A nanobody against a haloarchaeal arginine decarboxylase

A glutamate stood out from a helix of our target, the arginine decarboxylase of Halobacteriales, with an arginine beside it and a nonpolar patch one turn away. Every structure here was computed, and every effect reflects a model's assessment of the interface rather than a measurement.

The target sequence was: MLECDVCRDRQFTVIRIVWGTGRASTPKASFDVALAAANVHQYNLRRLSSVIPAGVTVEEVGRAPDLGPTGGALDAVLARQTSQPGTRAAAGLAWARGDDGTGIFYEEEHHDPATVRERLAAGIERGCELRGIDATSPDTCVVTADPEPEAYTTAVAAAVYGESERLC

The starting nanobody was: QVQLQESGGGLVQPGGSLRLSCTASESIRNLVSMGWYRQISGKERELVARILIAFNTPDYSDSVKGRFTITRDNTKNTVYLQMNSLKRGDTAVYYCNAKFFEDQELQEIWGQGTQVTVSS

The predicted pose of the binder on its target:
């Protein structure tokens, strides 16, 4: 009997929480700077919805190590706020895990960090209820970019799933 | 319907202290946050301090950080606001607030307010 080698699944053991802020004369450039602060600006990010698979560790690292080839695909749950000149930007994540090791992220963004924190609190409570997770101690990470009068500001918080995968 | 009852307001000299309490008439299911807002005369109602239930953490406005402390006694459905180093600018009506889910919708309730006056 032959085993199917072409059925190999993507495997990883860690989800890394990274964050960054950036300022620039255009919105996209400020986002690029924020990603660079988190050391993930060299990848093509694919946005995931929010689910944490069993068997992985969640680590808060701030700045990613090298995660593989430049231009490769990197899966992430992403919170991003880009704000007009003179306005703050805040982005955050909350997460919780059930007894079976599965879990959920919530991501939120706003110019006001207090609004981000409140929305994360409401969201993670609802997300845990929907999934039957007893979230007695959910975790959270919120990053704020101070306003800059003549620049766009971006705040980013992301949960990065494993490593970059070559696209071609 | 759940009702919020505040107490502890009053008149105090600058630099003084007050302790506010807010008790819910019954335990609130699916509570998201509970705490205080204030309305300074001529201004919009603003956040002072609240507990974010999911994280069991306090959330303070910048104007009160380091001077005010919010704590929660879940066994009595009560939150407390310890107000130290009071300034004339803290004079306001303080309103207890709670947010919670009912029938999948976020609900918000307010107390009737308690006056805090800081004057020499």
């Amino acid at each position: 009997m032959l085993e199917c080698d072409v059925c190999r699944d993507r495997q990883f053991t860690v989800i890394r929480i990274v964050w960054g802020t950036g300022r620039a004369s255009t919105p996209k450039a400020s986002f690029d700077v924020a990603l660079a602060a988190a050391n993930v600006h060299q990848y093509n990010l694919r946005r995931l919805s929010s689910v944490i698979p069993a068997g992985v560790t969640v680590e808060e690292v701030g700045r990613a190590p090298d995660l593989g080839p430049t231009g490769g695909a990197l899966d992430a749950v992403l919170a991003r706020q880009t704000s007009q000149p003179g306005t703050r930007a805040a982005a955050g994540l909350a997460w919780a895990r059930g007894d079976d090791g599965t879990g959920i992220f919530y991501e939120e963004e706003h110019h006001d960090p207090a609004t981000v924190r409140e929305r994360l609190a409401a969201g993670i409570e609802r997300g845990c209820e929907l999934r039957g997770i007893d979230a007695t101690s959910p975790d959270t990470c919120v990053v704020t970019a101070d306003p800059e009068p003549e620049a766009y500001t971006t705040a980013v918080a992301a949960a990065v799933y494993g490593e970059s995968e070559r696209l071609c | 319907q759940v009702q919020l009852q505040e107490s502890g307001g009053g008149l105090v000299q600058p630099g003084g202290s007050l302790r506010l309490s807010c008790t819910a008439s019954e335990s609130i299911r699916n509570l998201v946050s509970m705490g205080w807002y204030r309305q300074i005369s001529g201004k919009e109602r603003e956040l002072v301090a609240r507990i974010l239930i999911a994280f069991n953490t306090p959330d303070y406005s910048d104007s009160v950080k380091g001077r005010f402390t919010i704590t929660r006694d879940n066994t009595k459905n009560t939150v407390y606001l310890q107000m130290n180093s009071l300034k004339r600018g803290d004079t306001a009506v303080y309103y207890c607030n709670a947010k919670f889910f009912e029938d999948q919708e976020l609900q918000e309730i307010w107390g009737q307010g308690t006056q805090v006056t800081v004057s020499s």

Numbering ran sequentially along each chain, without an antibody scheme. That glutamate, target E118, began paired with binder R50 in CDR2 and K99 in CDR3, while target R117 paired with binder D59. Each mutant was built on the best design so far, the reference, and compared with it.

We began with R50G, replacing an arginine that formed a salt bridge with target E118 and a hydrogen bond to the backbone of target A114. The modelled interface deteriorated sharply, and no reliable pose emerged. Glycine could supply neither interaction, which probably explained the loss.

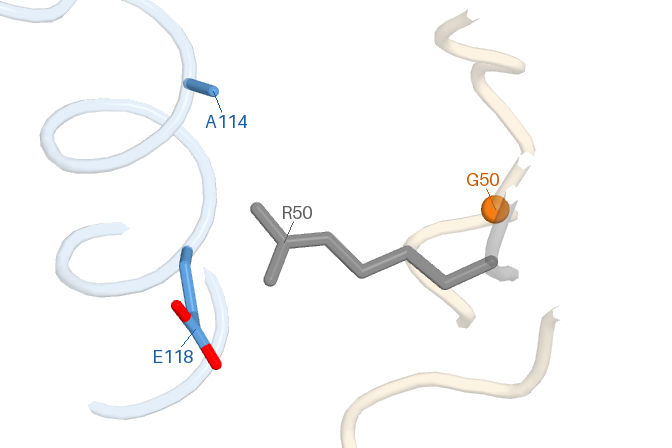
R50G beside target A114 and E118, with the old side chain gray, the new one orange and target residues blue. Each close-up shows one of several predicted models, with close polar atoms joined by dashes; the text counts only contacts that most of the models share.

Next came I53P/A54I in CDR2, where I53 had no steady target contact and A54 rested on target A121. The calculation favored the pair, which became the reference. P53 made no steady contact either, but I54 reached target A121, E125 and P138. Binder S33 and T57 gained hydrogen bonds to target E118 and R117, respectively. The larger side chain may have filled space while proline shaped the loop, but their contributions were not separated.

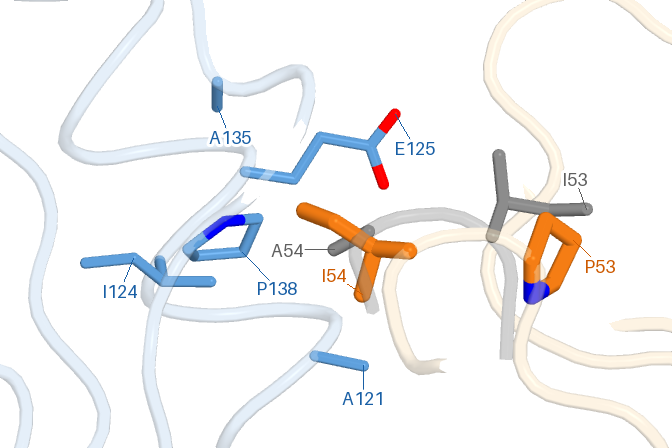
I53P/A54I near target A121, I124, E125, A135 and P138.

Q107V replaced a CDR3 glutamine that had no lasting contact with the target. Predicted affinity was higher, and the valine was kept. It found no partner either, so the contacts did not explain the gain.

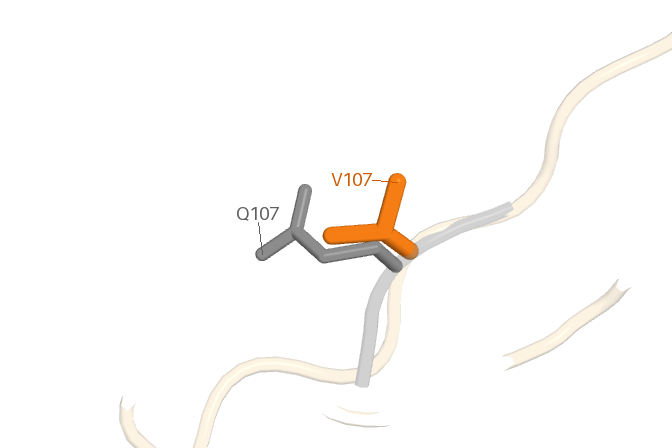
Q107V, with no target residue near enough to draw.

F55H changed a CDR2 ring that lay against target A94, R117, L120, A121, P138 and T140. This mutant was predicted to bind far worse and could not be placed reliably. The smaller, more polar histidine presumably suited this largely hydrophobic patch poorly.

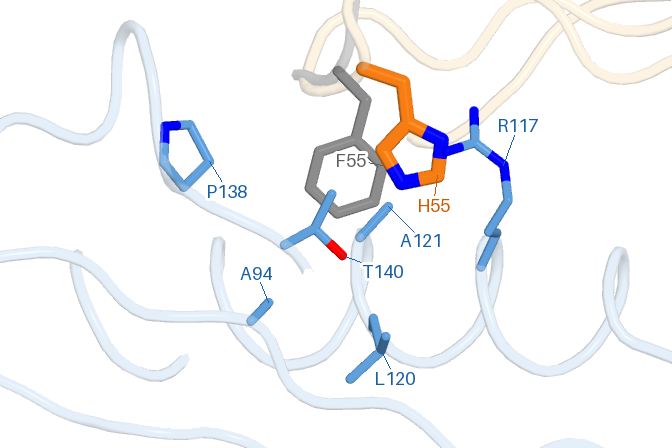
F55H on the reference pose, among target A94, R117, L120, A121, P138 and T140.

L52D replaced a CDR2 leucine that leaned on target R117 and E118. It was strongly disfavored by the calculation, leaving the pose uncertain. Aspartate likely sacrificed nonpolar packing while bringing negative charge close to E118.

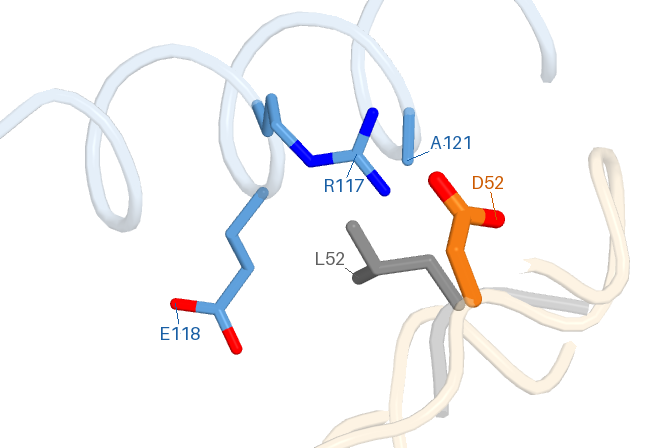
L52D on the reference pose, beside target R117, E118 and A121.

In L31R/K99R/Q104R, the old leucine grazed target E125, the lysine paired with target E118, and the glutamine hydrogen-bonded to target R126. Predicted affinity was much lower, with no convincing pose. Arginine might have fitted poorly at binder position 99 or repelled R126 from position 104, but no single replacement could be blamed.

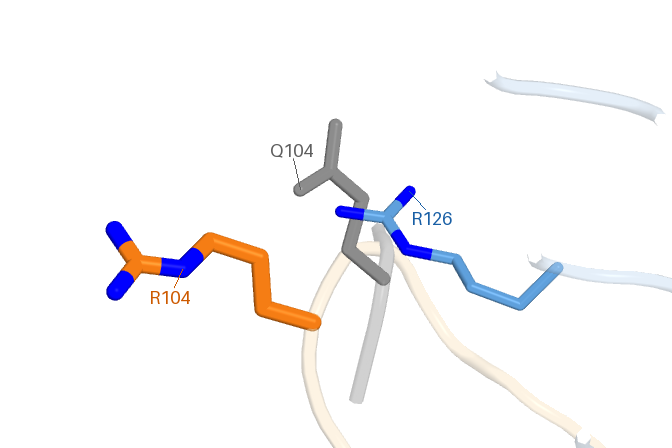
Q104R on the reference pose, beside target R126.

P53V/I54V replaced the proline, which lacked a steady partner, and the isoleucine touching target A121, E125 and P138. The modelled interface deteriorated. V54 met target A121, I124 and P138, while binder T57 lost its backbone hydrogen bond to target R117. Removing the proline may have changed how the loop sat.

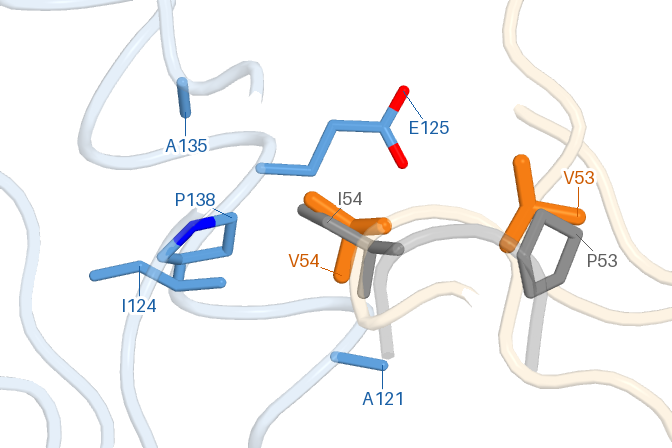
P53V/I54V near target A121, I124, E125, A135 and P138.

L52K/P58G changed the leucine against target R117 and E118, together with a proline that only brushed R117. The pair was predicted to bind much worse, and its placement was unresolved. Lysine may have been repelled by R117, and glycine may have loosened CDR2.

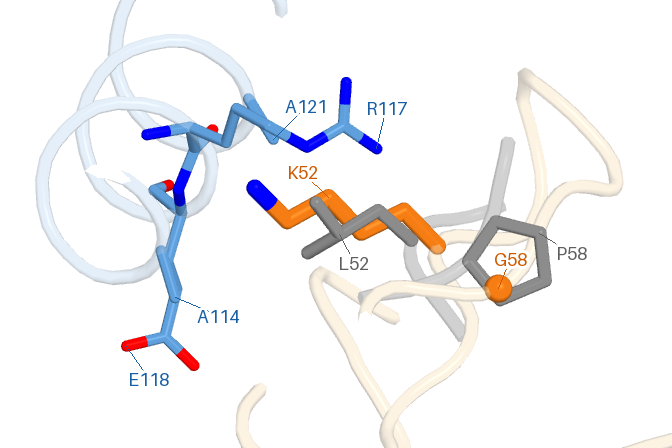
L52K/P58G on the reference pose, near target A114, R117, E118 and A121.

In CDR1, N30R replaced an asparagine that scarcely reached target E125. The modelled interface improved, giving us a new reference. R30 formed salt bridges with target E125 and E129, suggesting that a long, positive side chain suited this acidic stretch of helix.

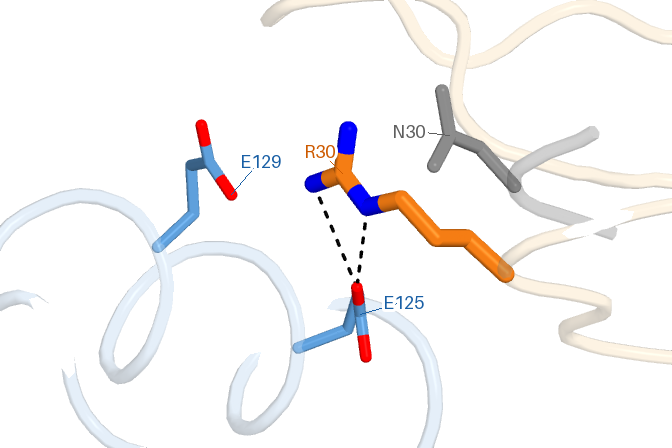
N30R beside target E125 and E129.

I54L altered a side chain that by then touched target A121, P138 and T140. Predicted affinity was about the same, so isoleucine stayed. Leucine kept those partners and added target L120, apparently an equivalent way to cover the patch.

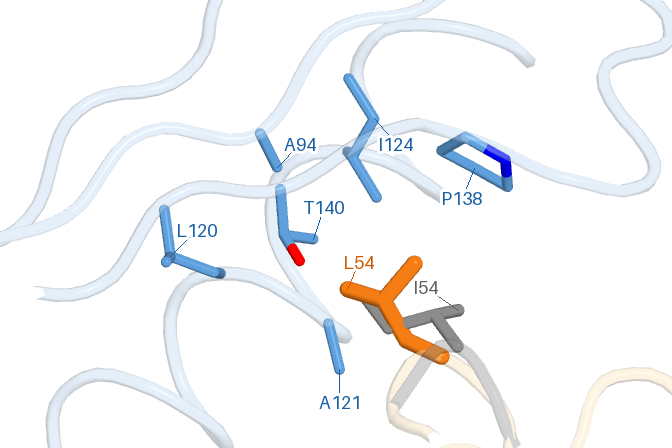
I54L among target A94, L120, A121, I124, P138 and T140.

Then came P58D/K99S/F101L. P58 skimmed target R117, K99 paired with target E118, and F101 in CDR3 covered target A122, E125 and R126. The calculation disfavored this mutant. D58 had no steady contact, S99 offered E118 a hydrogen bond in place of the salt bridge, and L101 no longer reached A122. Lost charge pairing and reduced packing could both have contributed.

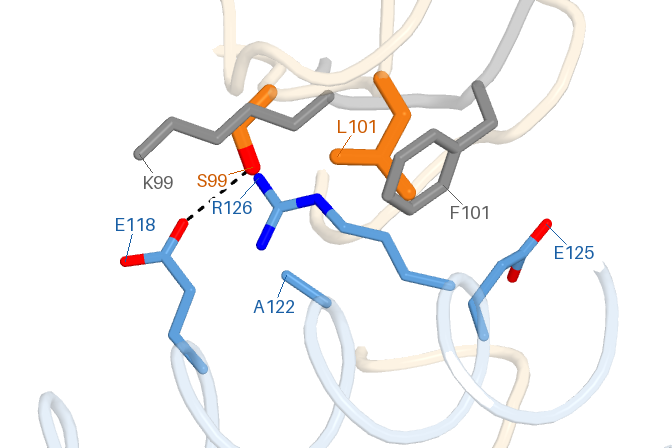
K99S/F101L near target E118, A122, E125 and R126.

R50V/K99H/Q104E replaced both salt-bridge partners of target E118, plus a glutamine then in marginal contact with target R126. The modelled interface deteriorated severely, and no dependable pose remained. Losing positive charge around E118 was a plausible cause, consistent with R50G, although the replacements were not tested separately.

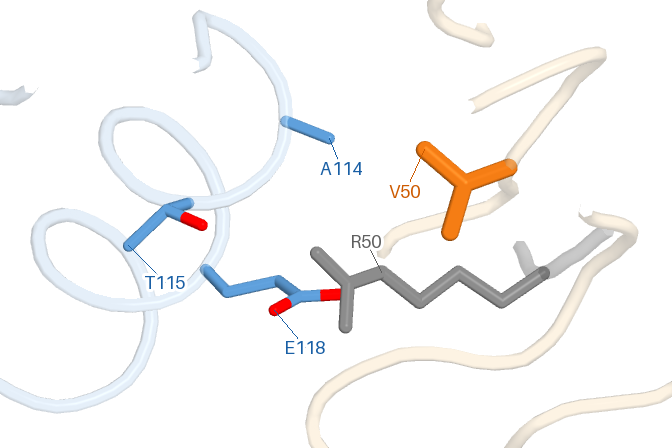
R50V beside target A114, T115 and E118.

I54V, this time alone, shortened the isoleucine lying on target A121, P138 and T140. Predicted binding was essentially unchanged, and the reference stood. Valine still touched A121 and P138. That tolerance pointed toward the proline replacement as the cost in P53V/I54V, though the reference had changed in between.

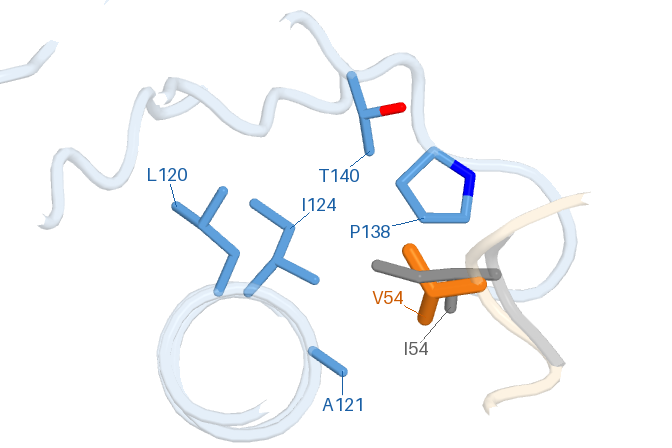
I54V among target L120, A121, I124, P138 and T140.

L52K was also tried alone, at a point when the leucine rested on target E118. Predicted affinity was far lower, with no trustworthy placement. Since both charges had fared badly here, the position probably needed nonpolar packing despite its charged neighbors.

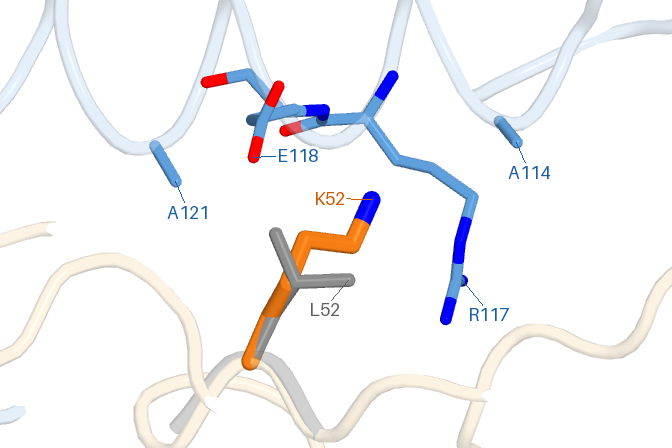
L52K on the reference pose, near target A114, R117, E118 and A121.

In T57S/P58A/Q104P, the old threonine's backbone hydrogen-bonded to target R117, while P58 and Q104 lightly touched target R117 and R126, respectively. This mutant was predicted to bind better and was carried forward. S57 and A58 had no steady contacts, but the P104 backbone hydrogen-bonded to R126. Proline may have held CDR3 in a suitable shape, although the gain belonged to the replacements together.

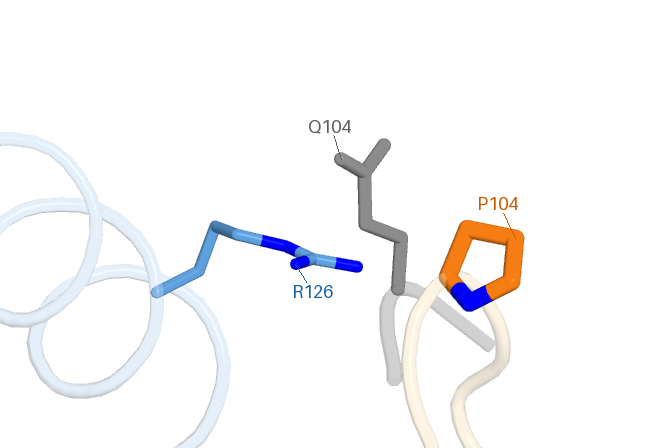
Q104P beside target R126, with the earlier binder laid onto the new pose.

V32I/R50T/F55P replaced a CDR1 valine resting on target A121 and A122, the arginine engaging target E118 and the A114 backbone, and the ring covering target A94, L120, A121, I124, P138 and T140. The calculation heavily disfavored this mutant and settled on no clear pose, so the reference stood. Losing both the salt bridge and the ring's packing was the likely reason, in line with R50G and F55H, but the share of each replacement remained unknown.

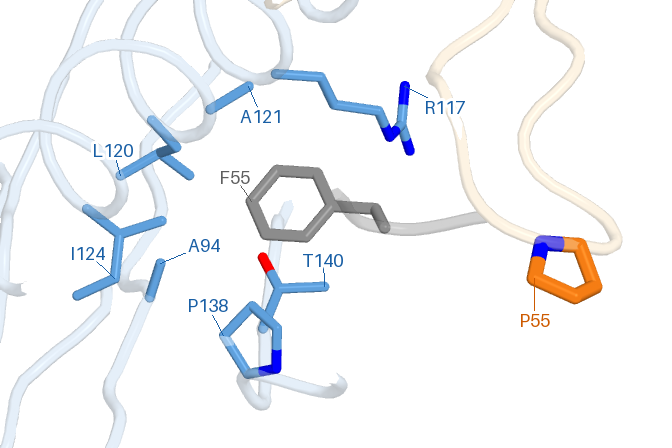
F55P on the reference pose, among target A94, R117, L120, A121, I124, P138 and T140.

The best design overall carried N30R/I53P/A54I/T57S/P58A/Q104P/Q107V. Its interface was modelled with confidence, and it was predicted to bind far better than the start.

Its sequence was: QVQLQESGGGLVQPGGSLRLSCTASESIRRLVSMGWYRQISGKERELVARILPIFNSADYSDSVKGRFTITRDNTKNTVYLQMNSLKRGDTAVYYCNAKFFEDPELVEIWGQGTQVTVSS

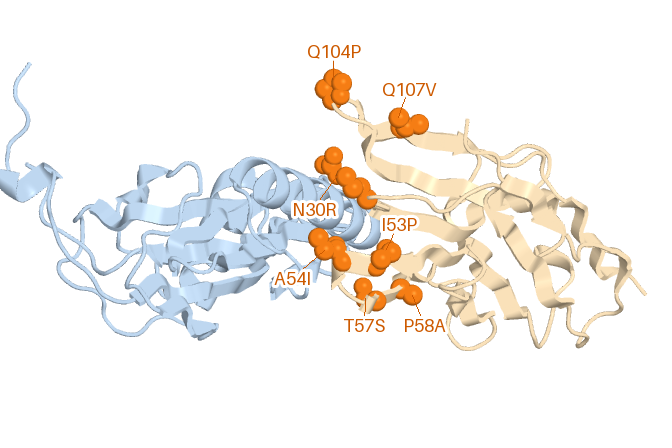
The whole final complex, with the target pale blue, the binder pale orange and side chains that differ from the start as orange spheres.

So what did this target want? The predictions favored positive side chains facing its acidic helix residues: binder R50 and K99 around target E118, and binder R30 toward target E125 and E129. They favored nonpolar packing from CDR2, with leucine at 52, phenylalanine at 55 against the patch around target L120, A121 and P138, and an aliphatic residue at 54, where isoleucine, leucine and valine served about equally.

The favored design also paired binder D59 with target R117 and gathered binder F101, D103 and P104 around target R126. The prolines at binder positions 53 and 104 were supported only in combination with other replacements, while V107 helped for no visible reason. The predictions argued against removing R50, putting either charge at 52, or making the ring at 55 more polar.